Mutating an antibody Fv against a Brevibacterium protein

The target is an alcohol dehydrogenase-like C-terminal domain-containing protein from Brevibacterium.

Target sequence: MAGTASIGLVREAALRPGETIVVGSASGAVGTAIVRLAAVMGARVVAGASTGDEHWVSDCGADLVIDKHAPDYYMQVERAAPRGVDVWWDASGDDDFEKSVPLLAHGARVIVMAGMQSSPRVPINQLYTRDASVLGFAISNASAADLAEAAKVINQMLATGRLKGRVGATFHLAEAADAHRALEAGGVYGRLLIVP

Starting heavy and light chains, each numbered sequentially: VH: QVQLQQPGAELVQPGTSVRLSCKASGYTFNNRFMHWVKQRPGQGLEWIGEISLVTDNTNYNEKFKTKATLTVDKSSSTAYMQLSSLTSEDSAVYYCTRIRPRGDAFAYWGQGTLVTVSA VL: DIQMTQSPASLSASVGETVTITCRASGNIKDDFAWYQQKQGKSPQLLVYNADDLEDGVPSRFSGSESGTQYSLKINSLQPEDFGSYYCQHSDYVTITFGSGTKLELK

Computed backbone of the complex, before any changes:
């Protein structure tokens, strides 16, 4: 799960510190890994979660948790993202693009990875006028080199960026796979630090 | 340069409605929301609510839900606030304001419109 | 809900003095905290955002700080143009609340 989150956030989304990310279906295994890693990367994390999971997802590092089944879910997301959403990732594959695309910031990236039976309508006019992208990947296509490069980028961000929250664990760069496994296990609170 | 242009004053009668305008210029609309703030003479600032210039979604301070109605004309980059059933309590300066490009603090303010509800 | 208590409500001081205005939150604030100056008859002007970041063009004699649930605006060596009203503000990305204000008057 940490490998999926790292490839999606680093290689595909190129998430930068200070950007706003919406994580849909944040209660699931992939969703929680995305929340934890995005928080470590210094993003503002808006999470869509199932009713009753708010405390759990907040503990993963989400700045705001919204009930994804609320009838006004997308309105609540817009209020939480007054400059628009830079990265939109709903790991369930059930996102409503007609409602989510208008909420995107200029240059936003939408990550898709699930919904093999899904054929959603995409409002093209609202997508291209924002210079936004819809990007897909499958983790089974990722190499060990891809994972190592993603870990290197994360370590550089931790070393030079502003970090929020406390350090949950420290890893050397050679231990990048162990850092990803620690995120997947869900036992690390706060931000991970990868050192040279 | 970001500018928020508001008319200077409105004199209105009790029980009527008034519509205040705020025209934005000189800035891209990366910020989605226009905010409105009330200030009675000699008193503090009260946040009224916000409207998205992209989706028209509104969010009101509960105190103002039945008093204020926010709308926007996207083609002219103009936000509007209608105040209904005016009383002397509504006599105030009304500001439109927007957040800075980074962070959530209000960096851009209109000059304010002084609404006077005649006795 | 987080409540804000701003103090003092009014303050008299002389040019050259150092003053501090405070806002106390009823709980921890997760989002931006800001300070505004308002001169009589004018719109509010942003002084400080993110609790301690000075807005461009604001003199360095102004500074913001936080300690626990207390947020402070300090003005070193008051100048004649610093008299007016000061407001704190917080946002939780859904609601926005201003403090009650502090009127800073020339003694």
């Amino acid at each position: 799960m940490a490998g999926t989150a790292s490839i999606g956030l680093v290689r595909e989304a190129a998430l930068r510190p200070g950007e706003t990310i919406v994580v849909g279906s944040a209660s699931g295994a992939v969703g929680t890994a995305i929340v934890r890693l995005a928080a470590v990367m210094g993003a503002r994390v808006v999470a869509g979660a199932s009713t009753g999971d708010e405390h759990w997802v907040s503990d993963c590092g989400a700045d705001l948790v919204i009930d994804k089944h609320a009838p006004d879910y997308y309105m609540q997301v817009e209020r939480a993202a007054p400059r628009g959403v830079d990265v939109w990732w709903d790991a369930s594959g059930d996102d409503d693009f007609e409602k989510s695309v208008p909420l995107l910031a200029h240059g936003a990236r939408v990550i898709v990875m699930a919904g093999m039976q899904s054929s959603p309508r995409v409002p093209i006019n609202q997508l291209y006028t924002r210079d936004a992208s819809v990007l897909g990947f499958a983790i089974s296509n990722a190499s060990a080199a891809d994972l190592a490069e993603a870990a290197k980028v994360i370590n550089q961000m931790l070393a030079t960026g502003r970090l929020k929250g406390r350090v949950g664990a420290t890893f050397h760069l050679a231990e990048a796979a162990d850092a990803h496994r620690a995120l997947e296990a869900g036992g690390v609170y706060g931000r991970l630090l990868i050192v040279p | 340069q970001v500018q928020l242009q508001q008319p200077g004053a409105e004199l209105v009668q009790p029980g009527t409605s008034v519509r205040l305008s705020c025209k934005a210029s000189g800035y891209t609309f990366n910020n989605r929301f226009m905010h409105w703030v009330k200030q009675r003479p000699g008193q503090g600032l009260e946040w009224i609510g916000e409207i998205s210039l992209v989706t028209d979604n509104t969010n009101y301070n509960e105190k103002f839900k039945t008093k204020a109605t926010l709308t926007v004309d996207k083609s002219s980059s103009t936000a509007y606030m209608q105040l209904s059933s005016l009383t002397s309590e509504d006599s105030a300066v009304y500001y439109c304001t927007r957040i800075r490009p980074r962070g959530d603090a209000f960096a851009y303010w209109g000059q304010g419109t002084l609404v006077t509800v005649s006795a | 809900d987080i409540q804000m208590t701003q103090s003092p409500a009014s303050l008299s001081a002389s040019v050259g003095e150092t003053v501090t205005i405070t806002c106390r939150a009823s709980g921890n604030i997760k989002d931006d905290f800001a300070w505004y100056q308002q001169k009589q008859g004018k719109s509010p002007q942003l002084l400080v955002y993110n609790a301690d970041d000075l807005e461009d063009g604001v003199p360095s004699r102004f500074s913001g700080s936080e300690s626990g649930t207390q947020y402070s605006l300090k003005i070193n060596s008051l100048q004649p143009e610093d008299f007016g009203s000061y407001y704190c503000q917080h946002s939780d990305y859904v609601t926005i609340t201003f403090g009650s204000g502090t009127k800073l008057e020339l003694k």

All structures and binding effects here are computed estimates, and none has been tested experimentally.

The heavy N30K change seems to hurt predicted binding. In CDR-H1, both asparagine and lysine only graze target P82 and R83. The added positive charge may sit poorly near that arginine, but such faint contacts settle little. The starting design remains the incumbent.

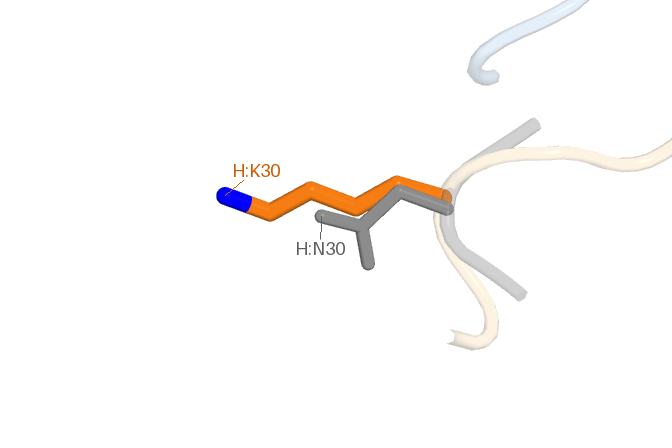
Heavy N30K, with the old side chain gray and the new one orange; target residues, blue in these close-ups, are too distant to be drawn here. Dashes in these pictures mark polar contacts in a single prediction; the text follows the consensus of the predictions, so the two can differ.

Swapped into the incumbent, heavy N30K+N31S boosts predicted binding. K30 stays peripheral, while position 31 goes from brushing target P82 to brushing both P82 and R83. Heavy P101 loses a backbone hydrogen bond to target R83, so the contacts do not explain the gain. Since N30K alone fares worse, serine appears to make the difference, at least alongside K30. Both mutations carry forward.

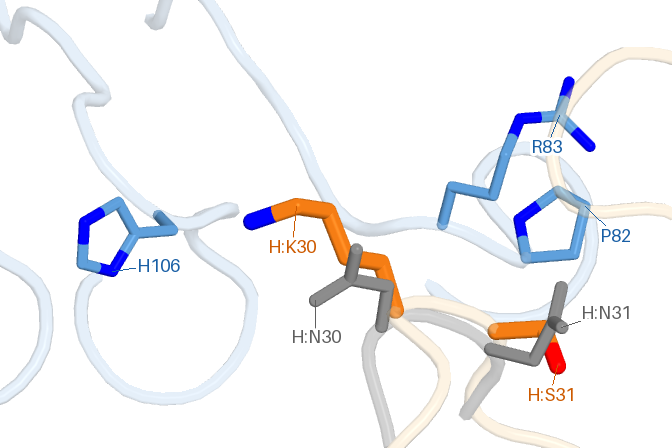
Heavy N30K+N31S with target P82, R83 and H106.

When introduced into this binder, heavy E50I severely impairs predicted binding. The CDR-H2 glutamate only skims target R79, yet with isoleucine the model cannot place the antibody confidently. The acid may complement the arginine at a distance or support the surrounding binder loops. The incumbent keeps E50.

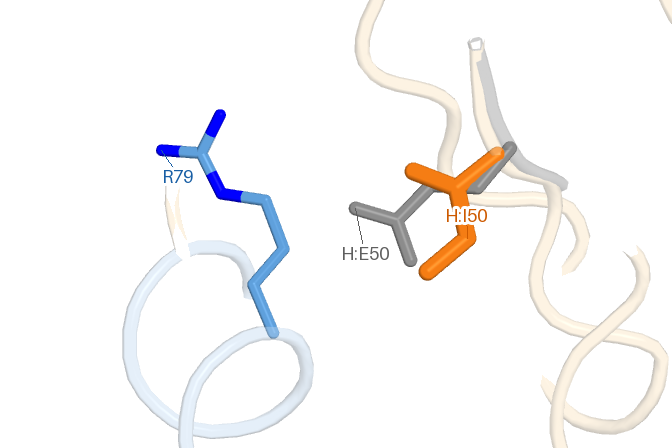
Heavy E50I, overlaid on the earlier pose, with target R79.

Within the binder, light A51V+Y93F leaves predicted affinity about the same. Position 51, in CDR-L2, has no lasting target contact as either residue. In CDR-L3, Y93 lies against target R44 and D63, and phenylalanine keeps both while adding L64 and A80. The broader packing brings no evident benefit, and neither mutation is retained.

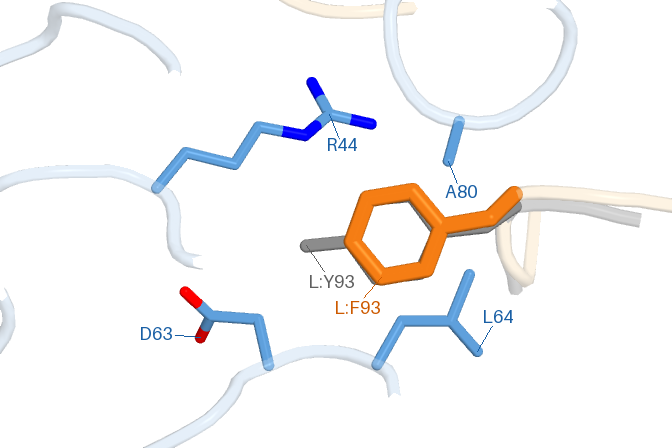
Light Y93F with target R44, D63, L64 and A80.

The heavy S52D change seems to hurt predicted binding badly. This CDR-H2 serine hydrogen-bonds to E78, on a target helix, and the aspartate design has no reliable docked pose. Replacing a hydroxyl donor with a carboxylate probably trades that bond for repulsion between two acids. S52 stays.

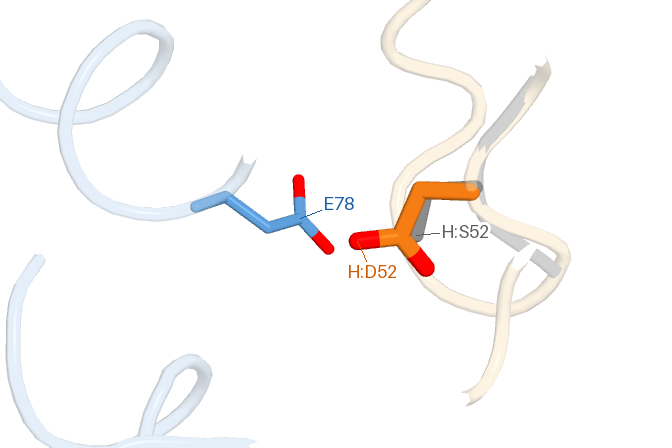
Heavy S52D, overlaid on the earlier pose, with target E78.

Swapped into the incumbent, light K30L sharply impairs predicted binding. The CDR-L1 lysine makes marginal contact with target A62 and D63, whereas leucine makes no consistent contact. Attraction to D63 may matter more than the faint touch suggests, since charges act over a distance. The lysine is kept.

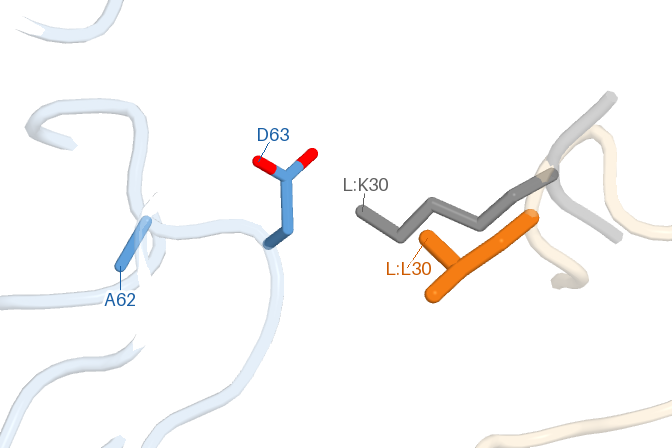
Light K30L with target A62 and D63.

When introduced into this binder, light Y93E greatly weakens predicted binding. The ring's packing against target R44 and D63 gives way to a backbone hydrogen bond with target R79, and heavy D104 loses its salt bridge to target R44. Glutamate might look like a partner for that arginine, but it lacks a flat packing surface and brings negative charge toward target D63. The mutation is dropped.

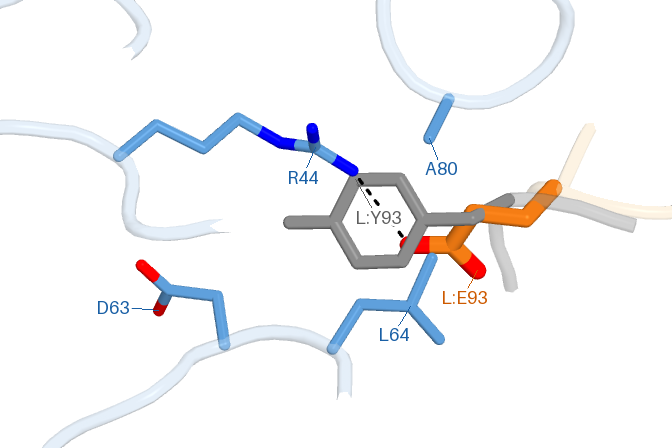
Light Y93E with target R44, D63, L64 and A80.

Within the binder, heavy N57E markedly decreases predicted affinity. The CDR-H2 asparagine rests on target M75 and hydrogen-bonds to target E78; with glutamate, no dependable complex emerges. As at heavy 52, an acid probably repels the carboxylate that a neutral donor had satisfied. N57 remains.

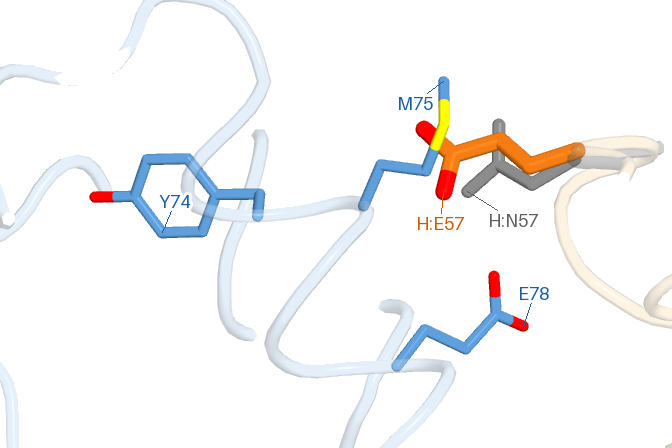
Heavy N57E, overlaid on the earlier pose, with target Y74, M75 and E78.

The heavy R32K + light Y93Q change seems to hurt predicted binding greatly, leaving the docking uncertain. Heavy R32, in CDR-H1, packs against target E78, P82 and L103, forms a salt bridge with E78, and hydrogen-bonds to the backbones of P82 and P102, despite lying near the like-charged target R130. Lysine preserves the charge but lacks arginine's flat, multi-donor tip. Glutamine meanwhile removes the ring that lies on target R44 and D63. Either could be responsible, and both are discarded.

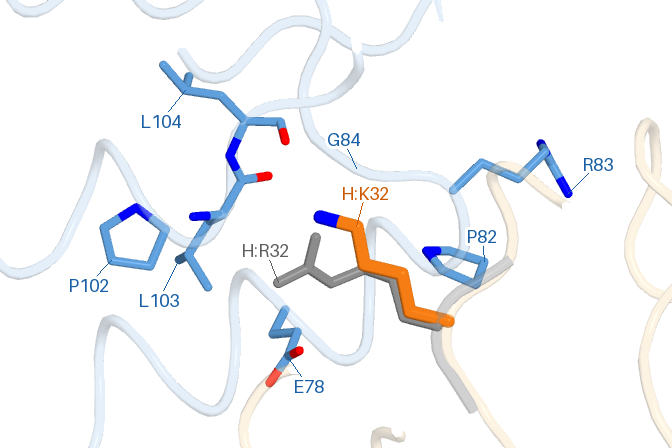
Heavy R32K, overlaid on the earlier pose, with target E78, P82, R83, G84, P102, L103 and L104.

Swapped into the incumbent, heavy K30I+N57G strongly impairs predicted binding, and no trustworthy pose results. K30 only grazes target P82 and R83, while glycine removes the side chain that meets target M75 and E78. That makes N57G the likelier culprit, though this pair cannot establish it. Neither carries forward.

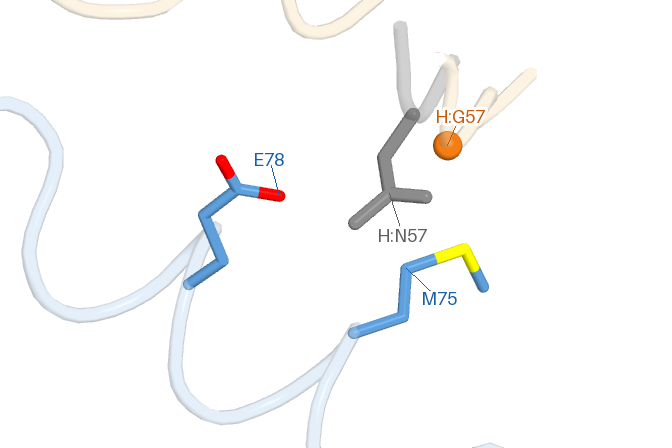
Heavy N57G with target M75 and E78.

When introduced into this binder, heavy D104S impairs predicted binding. The CDR-H3 aspartate forms salt bridges with target R44 and R83, whereas serine just brushes R44. Light D31 picks up a salt bridge to target R44, and heavy P101 regains its backbone bond to target R83, but these apparently cannot replace an acid serving both arginines. D104 stays.

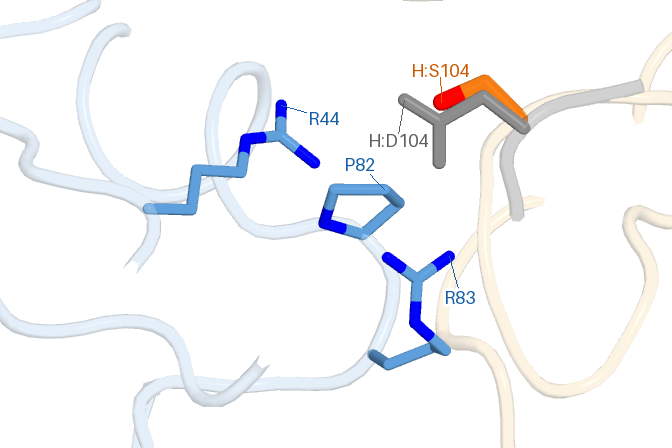
Heavy D104S with target R44, P82 and R83.

Within the binder, heavy N57F steeply decreases predicted affinity. Phenylalanine could in principle pack on target M75, but it cannot donate asparagine's hydrogen bond to target E78, and the model finds no convincing placement. Together with the glutamate and glycine designs, this suggests a need for a compact polar donor. The incumbent is unchanged.

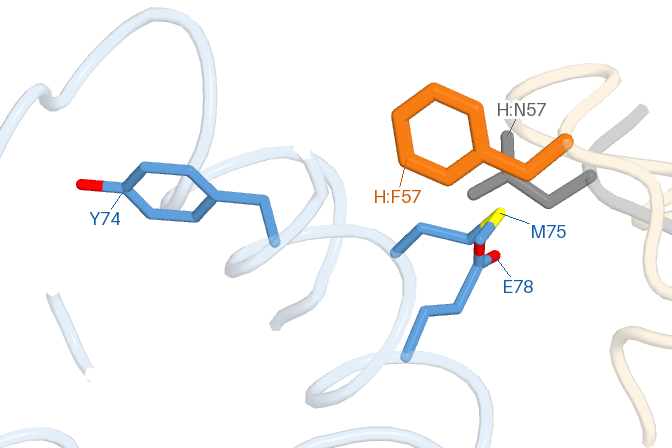
Heavy N57F, overlaid on the earlier pose, with target Y74, M75 and E78.

The heavy R100S change seems to help predicted binding. At this CDR-H3 position, arginine and serine both make only glancing contact with target R83. Removing a positive charge near that arginine may ease repulsion, though the contacts themselves show no cause. S100 joins the incumbent.

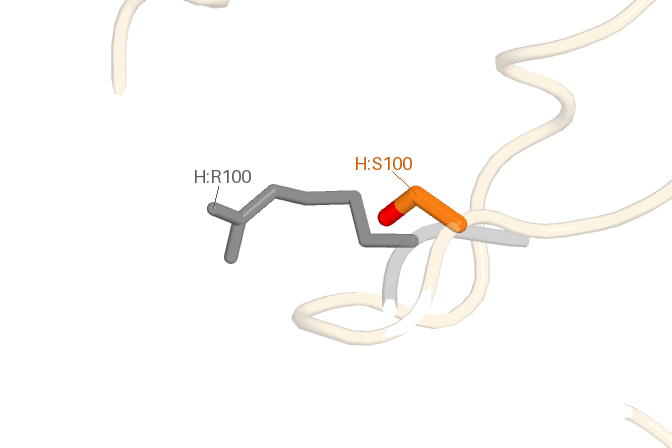
Heavy R100S, with no target residue near enough to be drawn.

Swapped into the incumbent, heavy G103S boosts predicted binding. Serine preserves glycine's backbone hydrogen bond to target R83, and the gains appear elsewhere: heavy N57 bonds to the backbone of target M75, light D32 forms a salt bridge with target R44, and light Y93 packs on target D63. Being less flexible than glycine, serine may steady CDR-H3 and help both chains settle. It carries forward.

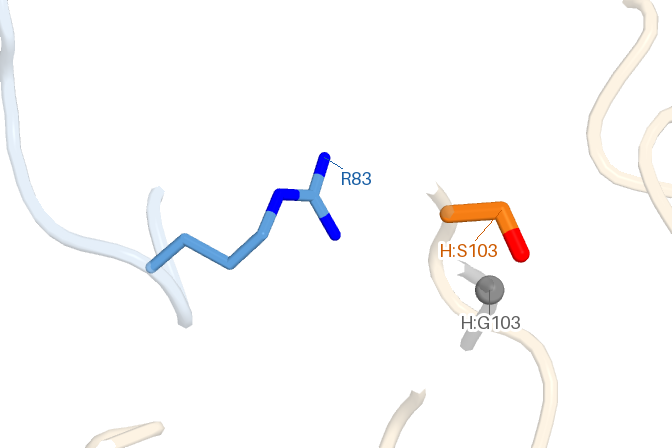
Heavy G103S with target R83.

When introduced into this binder, light Y93F has little effect on predicted binding. The ring keeps target R44 and L64 and exchanges D63 for A80, while heavy K30 gains packing on target H106. Set beside Y93E, this suggests that the aromatic surface matters and the hydroxyl is dispensable. The incumbent keeps tyrosine.

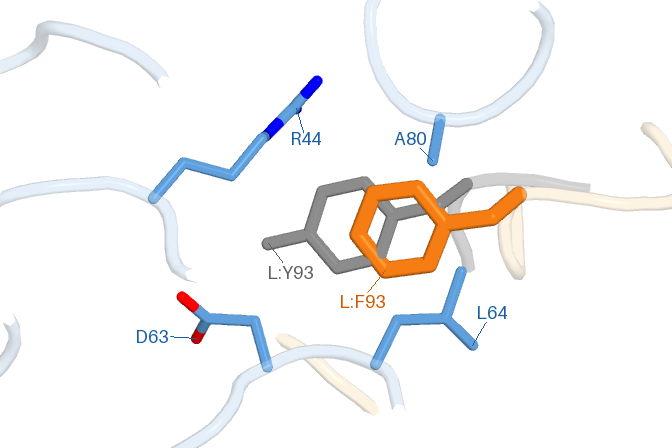
Light Y93F with target R44, D63, L64 and A80.

Within the binder, heavy S103E decreases predicted affinity. Glutamate forms no salt bridge with target R83, and serine's backbone bond to it dwindles to a light touch. The three contacts that arrived with G103S also vanish. New hydrogen bonds from heavy P101 to target R83 and from light Y93 to target R44 apparently fall short of compensating. The loop probably accommodates a small residue better, and S103 stays.

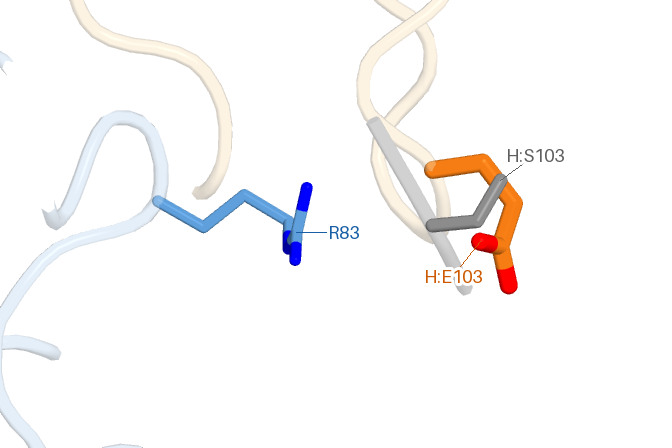
Heavy S103E with target R83.

The light A51V change seems to do nothing to predicted binding. Neither alanine nor valine engages the target consistently, so the extra bulk presumably has nothing there to act on. The mutation is not kept.

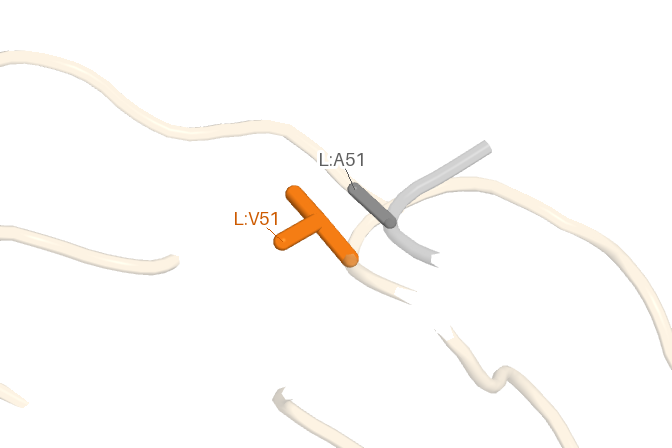
Light A51V, with no target residue near enough to be drawn.

The best design overall carries heavy N30K+N31S+R100S+G103S and the original light chain. Its modeled interface is confident, and it is predicted to bind far better than the start.

Final sequences: VH: QVQLQQPGAELVQPGTSVRLSCKASGYTFKSRFMHWVKQRPGQGLEWIGEISLVTDNTNYNEKFKTKATLTVDKSSSTAYMQLSSLTSEDSAVYYCTRISPRSDAFAYWGQGTLVTVSA VL: DIQMTQSPASLSASVGETVTITCRASGNIKDDFAWYQQKQGKSPQLLVYNADDLEDGVPSRFSGSESGTQYSLKINSLQPEDFGSYYCQHSDYVTITFGSGTKLELK

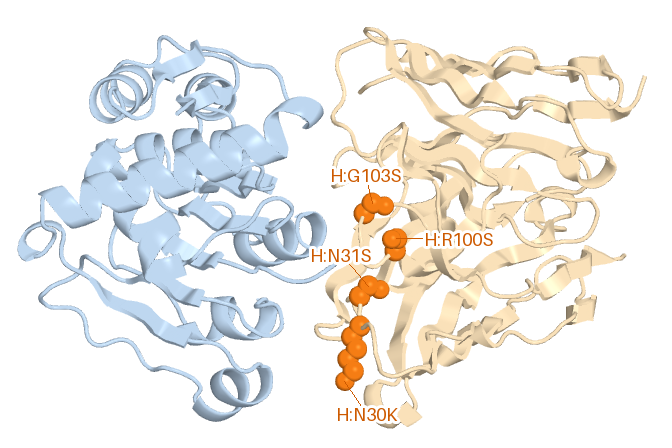
The whole final complex, target pale blue and binder pale orange, with side chains that differ from the start as orange spheres.

The predictions favor a binder that surrounds target E78 with hydrogen-bond donors: heavy R32 with its positive charge, and the compact, neutral heavy S52, T55 and N57. Heavy F33 and I99 supply nonpolar packing on target P82, although they and T55 are never varied. Target R44 and R83 call for acidic partners, with heavy D104 serving both and light D32 joining at R44. Light 93 needs an aromatic ring over target R44 and L64, either tyrosine or phenylalanine. Heavy E50 and light K30 are worth preserving for their likely complement to target R79 and D63.

The predicted gains come from serines at heavy 31, 100 and 103, around the target's P82–R83 loop, with the main contact residues left intact. The models disfavor acids at heavy 52, 57 and 103 or light 93, a bulky ring at heavy 57, loss of the acid at heavy 104, and hydrophobic replacements for heavy E50 or light K30.